The starting design was a 115-residue nanobody set against the Xre/MbcA/ParS-like toxin-binding domain of an antitoxin from Rhodobacterales. Its CDR2 and several framework residues lay against the target's helices, while CDR1 and CDR3 also reached nearby loops. No affinity was measured: all the structures and binding outcomes here are computed predictions.

Target sequence: MDDAERKIDEMTAELRARFENEFGDPAEMLAQPSLQPVLEALDPDYSELQKAAWLVAPCEDLDDEMPLRAVQKGEIDRVVLAAQQTRDITIG

Starting nanobody: QVQLQESGGGLVQPGGSLRLSCAASGSILSLFAPGWYRQPPGKQREWVATILARILIFYADSVKGRFAISRDNAKNTVYLQMNDLKPEDTAVYYCNAVKNGVFSWGQGTQVTVSS

Folding the sequences together gives this model.
Amino acid sequence: MDDAERKIDEMTAELRARFENEFGDPAEMLAQPSLQPVLEALDPDYSELQKAAWLVAPCEDLDDEMPLRAVQKGEIDRVVLAAQQTRDITIG
Amino acid sequence: QVQLQESGGGLVQPGGSLRLSCAASGSILSLFAPGWYRQPPGKQREWVATILARILIFYADSVKGRFAISRDNAKNTVYLQMNDLKPEDTAVYYCNAVKNGVFSWGQGTQVTVSS
Repeated sequence: MDDAERKIDEMTAELRARFENEFGDPAEMLAQPSLQPVLEALDPDYSELQKAAWLVAPCEDLDDEMPLRAVQKGEIDRVVLAAQQTRDITIG
Repeated sequence: QVQLQESGGGLVQPGGSLRLSCAASGSILSLFAPGWYRQPPGKQREWVATILARILIFYADSVKGRFAISRDNAKNTVYLQMNDLKPEDTAVYYCNAVKNGVFSWGQGTQVTVSS
């Protein structure tokens, strides 16, 4: 196994632990109905933890607001547009 | 598989600064765990810094407070700002990231810190 693979696995476990301590179970967060349009817009290759982390990280396209907070304010369309930027649309 | 290309290496005196760049062939928002690794002469490659899932930044203990990893989404580029450089920072620096479960490495850029 590559040293990068091992190191990334270690950091991912730490991210999950920190996330769970502060926000609870990622799966429970992602199950909220208000978030579904945003989750559908995110890169489909994002893992569960990656989607949850995206929601709580300051987002440049949202003026450094957390996407989760913007959804709570009712700014769904704005957050969906930001989520679409995670997709790597490759035109051949 | 994303293509990664490092640049910005060079020869610098102790105490100096360099900024390394890692240009990605696609959006860096689609990448997982973009990060920097280095291989000192005659030693195994070692981890330096990583941005994980856009919210956590991790540094090796040997570079904390001296190096800063960042990104510019519009330029699809990840940076490593290296300050207060020391001879032990001499290495080939590599960029790495994961996309769709596939690890990609750049070709590396040489950093030499010598008086």

Residues are numbered sequentially along each chain, without an antibody numbering scheme. Each candidate was built on and compared with the reference, the best design up to that point.

The first candidate carried I55Y in CDR2, where Ile55 had rested against the target's Leu15, Ala53 and Ala57. Upon this mutation, the complex was predicted to form far less readily. No reliable pose emerged, perhaps because a tyrosine ring was too bulky for this small nonpolar patch.

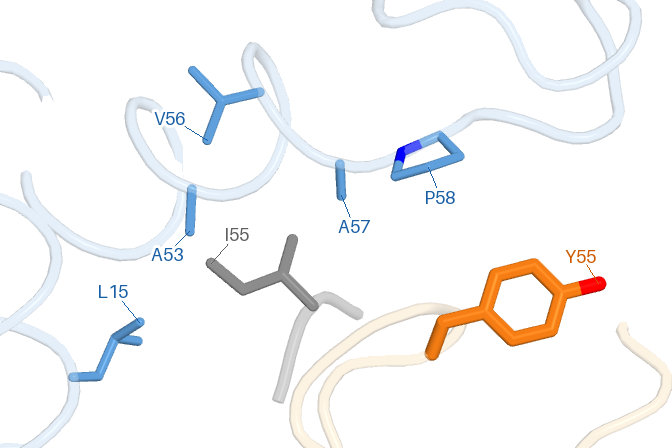
I55Y overlaid on the reference pose near target Leu15, Ala53 and Ala57, with the old side chain gray, the new one orange and target residues blue. Each close-up shows one of several predicted models, with close polar atoms joined by dashes; the discussion ignores those that don't recur across predictions.

L31G and A53T changed two lightly engaged residues: the binder's Leu31 had grazed target Gln50, and its Ala53 had grazed target Leu15 and Ala53. The predicted binding verdict was much worse. The model could not place this binder with confidence, so the contacts offered no explanation.

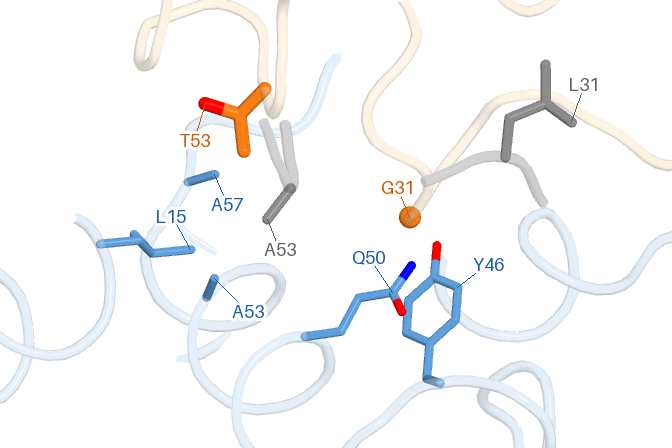
A53T and L31G overlaid on the reference pose near target Leu15, Gln50 and Ala53.

I55L revisited the isoleucine on target Leu15, Ala53 and Ala57, alongside G101K at a CDR3 glycine with no stable contact. For this pair, the model expected binding to rise sharply, and it became the reference. Leu55 settled against target Ala53, Val56 and Ala57, and the binder's Lys99 switched its salt bridge from target Asp88 to Asp45. Leucine's shape may have fitted better, though Lys101, despite making no lasting contact, could have helped by adding positive charge near an acidic target.

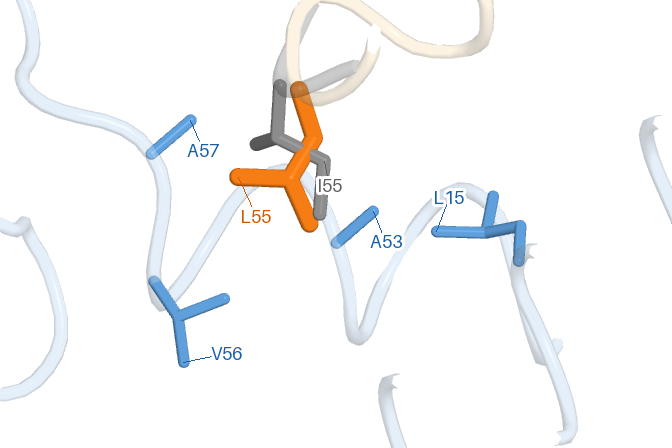
I55L beside target Leu15, Ala53, Val56 and Ala57.

L56M and K99A replaced a leucine lying on target Leu15 and Arg18 and a lysine salt-bridged to target Asp43 and Asp45. The change was predicted to hurt binding badly, and no dependable pose remained. Losing the lysine's charge was a plausible cause, but methionine's share was unknown.

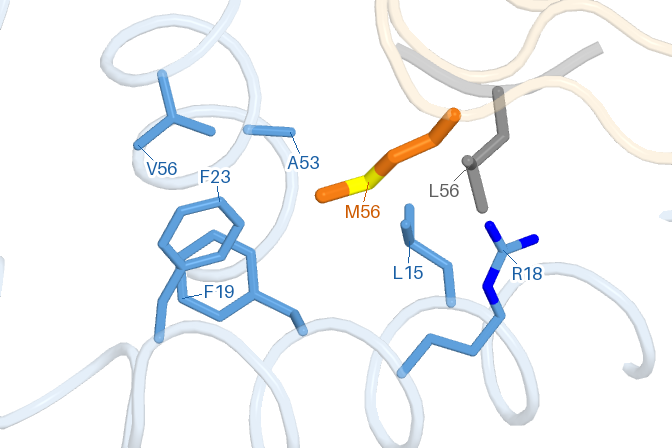
L56M near target Leu15, Arg18 and Phe19.

A53L and R54Y altered neighbors in CDR2. The alanine had brushed target Leu15 and Ala53, and the arginine had hydrogen-bonded to the backbone of target Pro58. This variant was predicted to be far less able to bind. Yet Leu53 packed against target Leu15, Leu49, Gln50 and Ala53, while Tyr54 met target Trp54 and hydrogen-bonded to Tyr46. The added contacts may not have repaid the loss of the arginine's bond and charge.

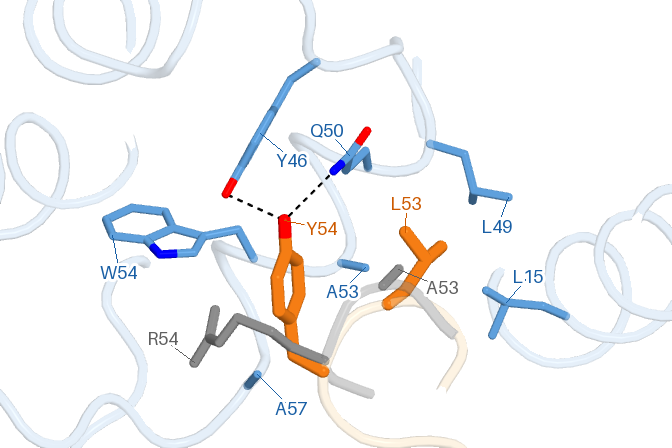
R54Y and A53L among target Leu15, Tyr46, Leu49, Gln50 and Trp54.

N100G removed a CDR3 side chain that had leaned on target Asp45. All told, the variant was expected to bind more strongly, and it became the reference. Gly100 hardly reached Asp45, but the binder's Lys99 now packed against that aspartate as well as pairing with its charge. Glycine may have given the lysine room to settle.

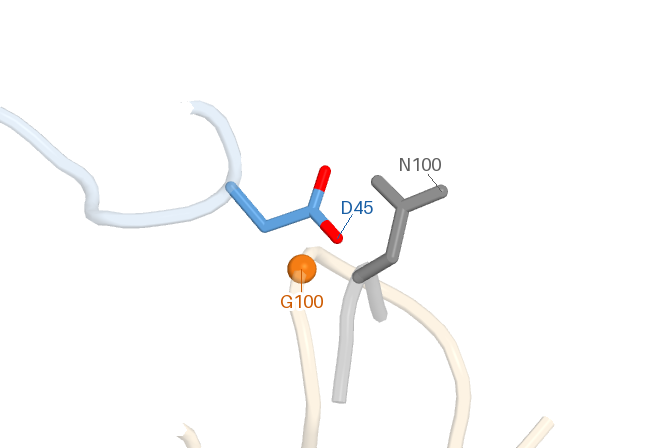
N100G beside target Asp45.

L55V and L56Q changed the leucine on target Ala53, Val56 and Ala57 and its neighbor on target Leu15 and Arg18. With both mutations, the modelled complex formed less readily. Val55 kept only Ala57, and Gln56 merely skimmed its old partners. A shorter side chain and a more polar one probably left this hydrophobic surface less well covered.

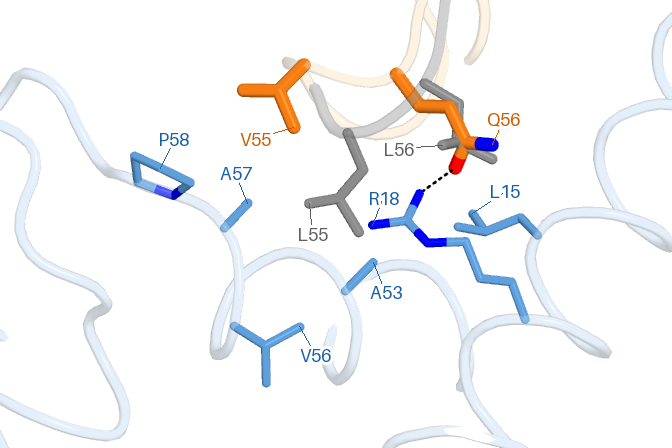
L55V and L56Q near target Leu15, Arg18, Ala53, Val56 and Ala57.

K99R exchanged the lysine that bridged target Asp43 and Asp45 and lay against Asp88. Here the computed verdict was that binding worsened. Arg99 formed salt bridges with all three aspartates, so the contacts did not explain the decline. Keeping the positive charge was apparently not enough to match lysine.

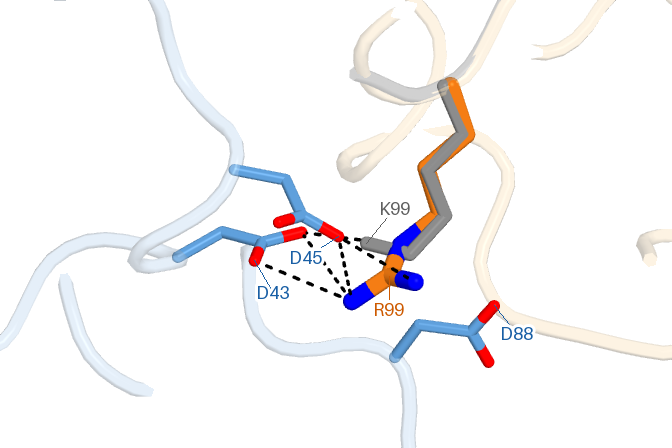
K99R among target Asp43, Asp45 and Asp88.

K99N and G100Y replaced that same lysine and the glycine at the edge of target Asp45. For this candidate, the model expected binding to fall steeply. The pose shifted, Asn99 only grazed target Gln50, and Tyr100 found no steady partner. Lost charge pairing, added bulk or both could have displaced the loop.

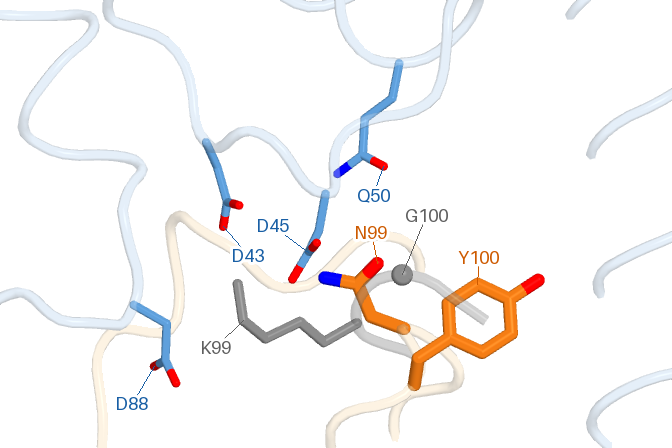
K99N and G100Y with target Asp43, Asp45, Gln50 and Asp88.

G26L and F103P changed a CDR1 glycine just within reach of target Asp88 and a CDR3 phenylalanine resting on target Glu5 and Ile8. The combination was predicted to hurt binding greatly. Leu26 packed against Asp88, but Pro103 held no contact, and the binder's Leu55 slipped off target Ala53 and Val56. Proline may have both uncovered the helix and distorted CDR3.

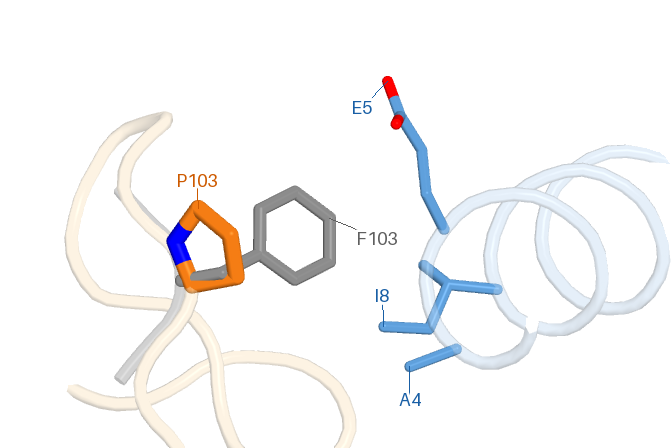
F103P beside target Ala4, Glu5 and Ile8.

S30N and L56Q replaced a serine against target Asp88 and the leucine on target Leu15 and Arg18. The variant was judged by the model to be much less able to bind. Asn30 hydrogen-bonded to the backbone of target Thr86 and Gln56 to Arg18, but Gln56 left Leu15, and the binder's Ser27 and Leu31 lost backbone hydrogen bonds. The new polar contacts seemed a poor trade.

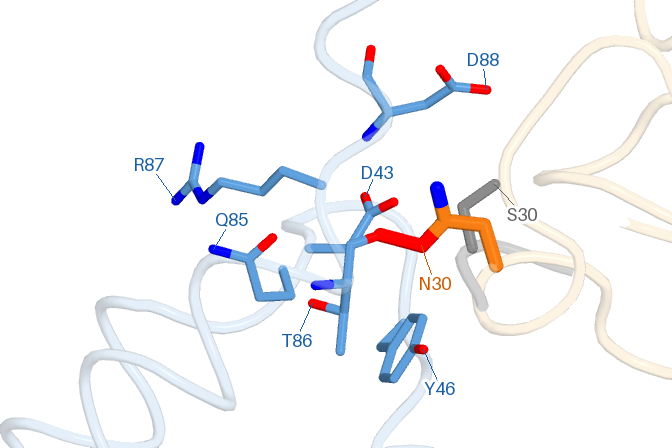
S30N near target Gln85, Thr86 and Asp88.

P34V and F58E changed a CDR1 proline with no steady contact and a CDR2 phenylalanine lying on target Met11 and Glu14. Overall, this variant was predicted to bind more strongly, and it became the reference. Val34 stayed off the target, and Glu58 kept Met11 but sat near the like charge of Glu14, which hardly explained a gain. The binder's Leu52 picked up target Ile8 and its Leu55 regained Leu15, so a subtle reseating by either mutation may have helped.

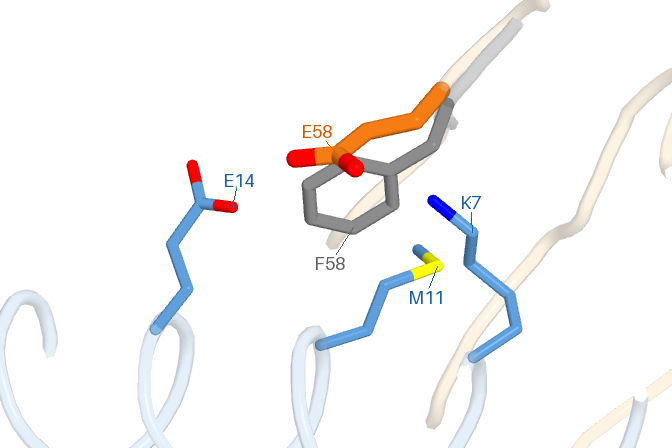
F58E beside target Lys7, Met11 and Glu14.

S30L and E58M replaced that glutamate on target Met11 and the serine, which now shared a backbone hydrogen bond with target Thr86 and touched Asp88. Upon these mutations, the complex was predicted to form much less readily. Met58 packed against Met11 and Glu14 and Leu30 against Thr86, but the pose moved, and the binder's Leu29 and Leu31 lost their backbone bonds. Disturbing CDR1 may have outweighed any relief of charge repulsion.

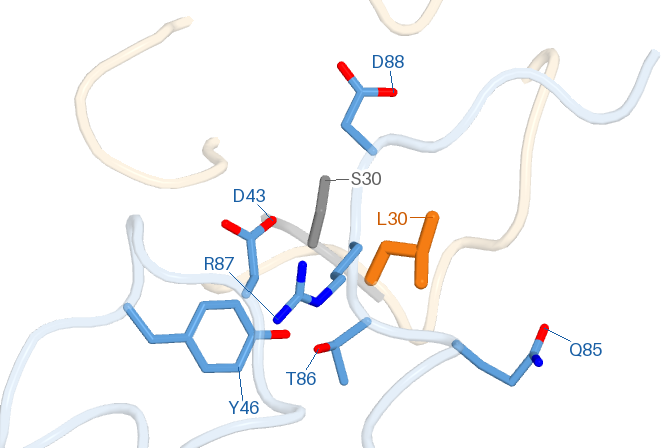
S30L near target Tyr46, Thr86 and Asp88.

S27D and F103I altered a serine hydrogen-bonded to target Gln85 and Asp88 and the phenylalanine covering target Ala4, Glu5 and Ile8. The verdict on modelled binding was far worse. Asp27 lost both bonds, and Ile103 no longer reached Ile8. A carboxylate near Asp88 and a smaller cover for the helix were both plausible costs.

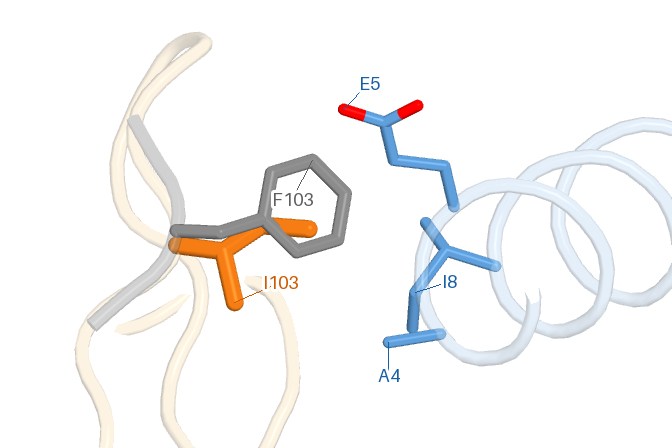
F103I beside target Ala4, Glu5 and Ile8.

L29S and F103L changed that phenylalanine again, along with a leucine that packed on target Gln85 and Thr86 and hydrogen-bonded through its backbone to Tyr46. For these mutations, the model expected binding to fall. Ser29 only brushed Tyr46 and Gln85, and Leu103 made glancing contacts along the start of the target. Both replacements were probably too small to preserve the packing.

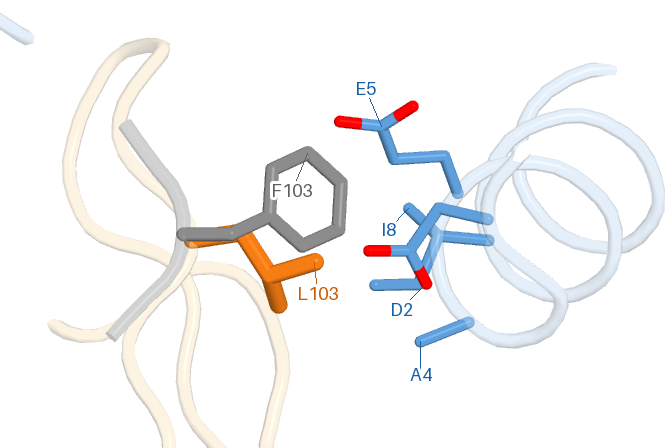
F103L near target Asp2, Ala4, Glu5 and Ile8.

L52Y enlarged the CDR2 leucine seated on target Ile8, Met11 and Leu15. This change was predicted to hurt binding severely. Tyr52 kept those partners and hydrogen-bonded to target Thr12, but the binder's Ser30, Leu31 and Arg54 all lost hydrogen bonds. The larger ring probably pushed the surrounding loops out of place.

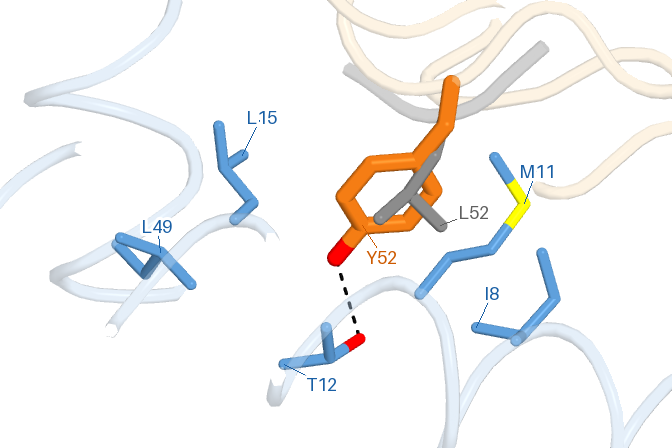
L52Y among target Ile8, Met11, Thr12 and Leu15.

E58Q neutralized the glutamate resting on target Met11 near Glu14. The variant was predicted to be about as able to bind, and the reference stayed. Gln58 kept Met11 and hydrogen-bonded to Glu14, suggesting that the like-charge pairing had cost little.

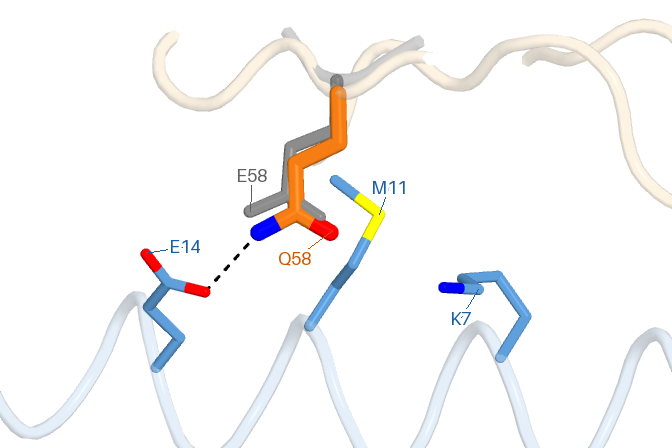
E58Q beside target Lys7, Met11 and Glu14.

The best design overall carried P34V, I55L, F58E, N100G and G101K. It was predicted to bind far better than the start, with a confidently modelled interface.

Final nanobody: QVQLQESGGGLVQPGGSLRLSCAASGSILSLFAVGWYRQPPGKQREWVATILARLLIEYADSVKGRFAISRDNAKNTVYLQMNDLKPEDTAVYYCNAVKGKVFSWGQGTQVTVSS

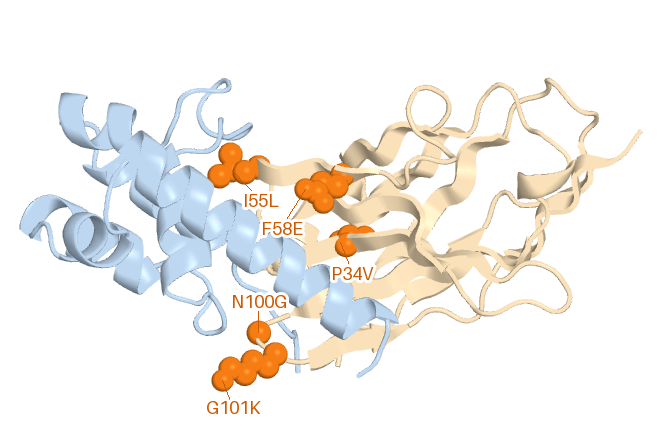
The final complex, with the target pale blue, the binder pale orange and side chains that differ from the start as orange spheres.

For this target, the predictions favor closely fitted nonpolar side chains on the helices. The binder's Leu52, Leu55 and Leu56 covered target Ile8, Met11, Leu15, Ala53 and Ala57, while its Phe103 covered target Ala4, Glu5 and Ile8. At the target's acidic Asp43, Asp45 and Asp88, they favor lysine at binder position 99 with glycine beside it. They also favor keeping the binder's Ser27, Leu29, Ser30, Leu31 and Arg54, which hydrogen-bonded to the target largely through backbone atoms. Binder position 58 accepted glutamate or glutamine.

The clearest things to avoid, each tested alone, are tyrosine at binder position 52 or 55 and arginine at 99. Evidence from paired mutations also argues, less firmly, against enlarging Ala53, making Leu56 polar, shrinking Phe103 or removing the charge of Lys99 in the binder. New contacts often accompanied weaker predicted binding, so a mutation is best judged by what it does to the whole interface.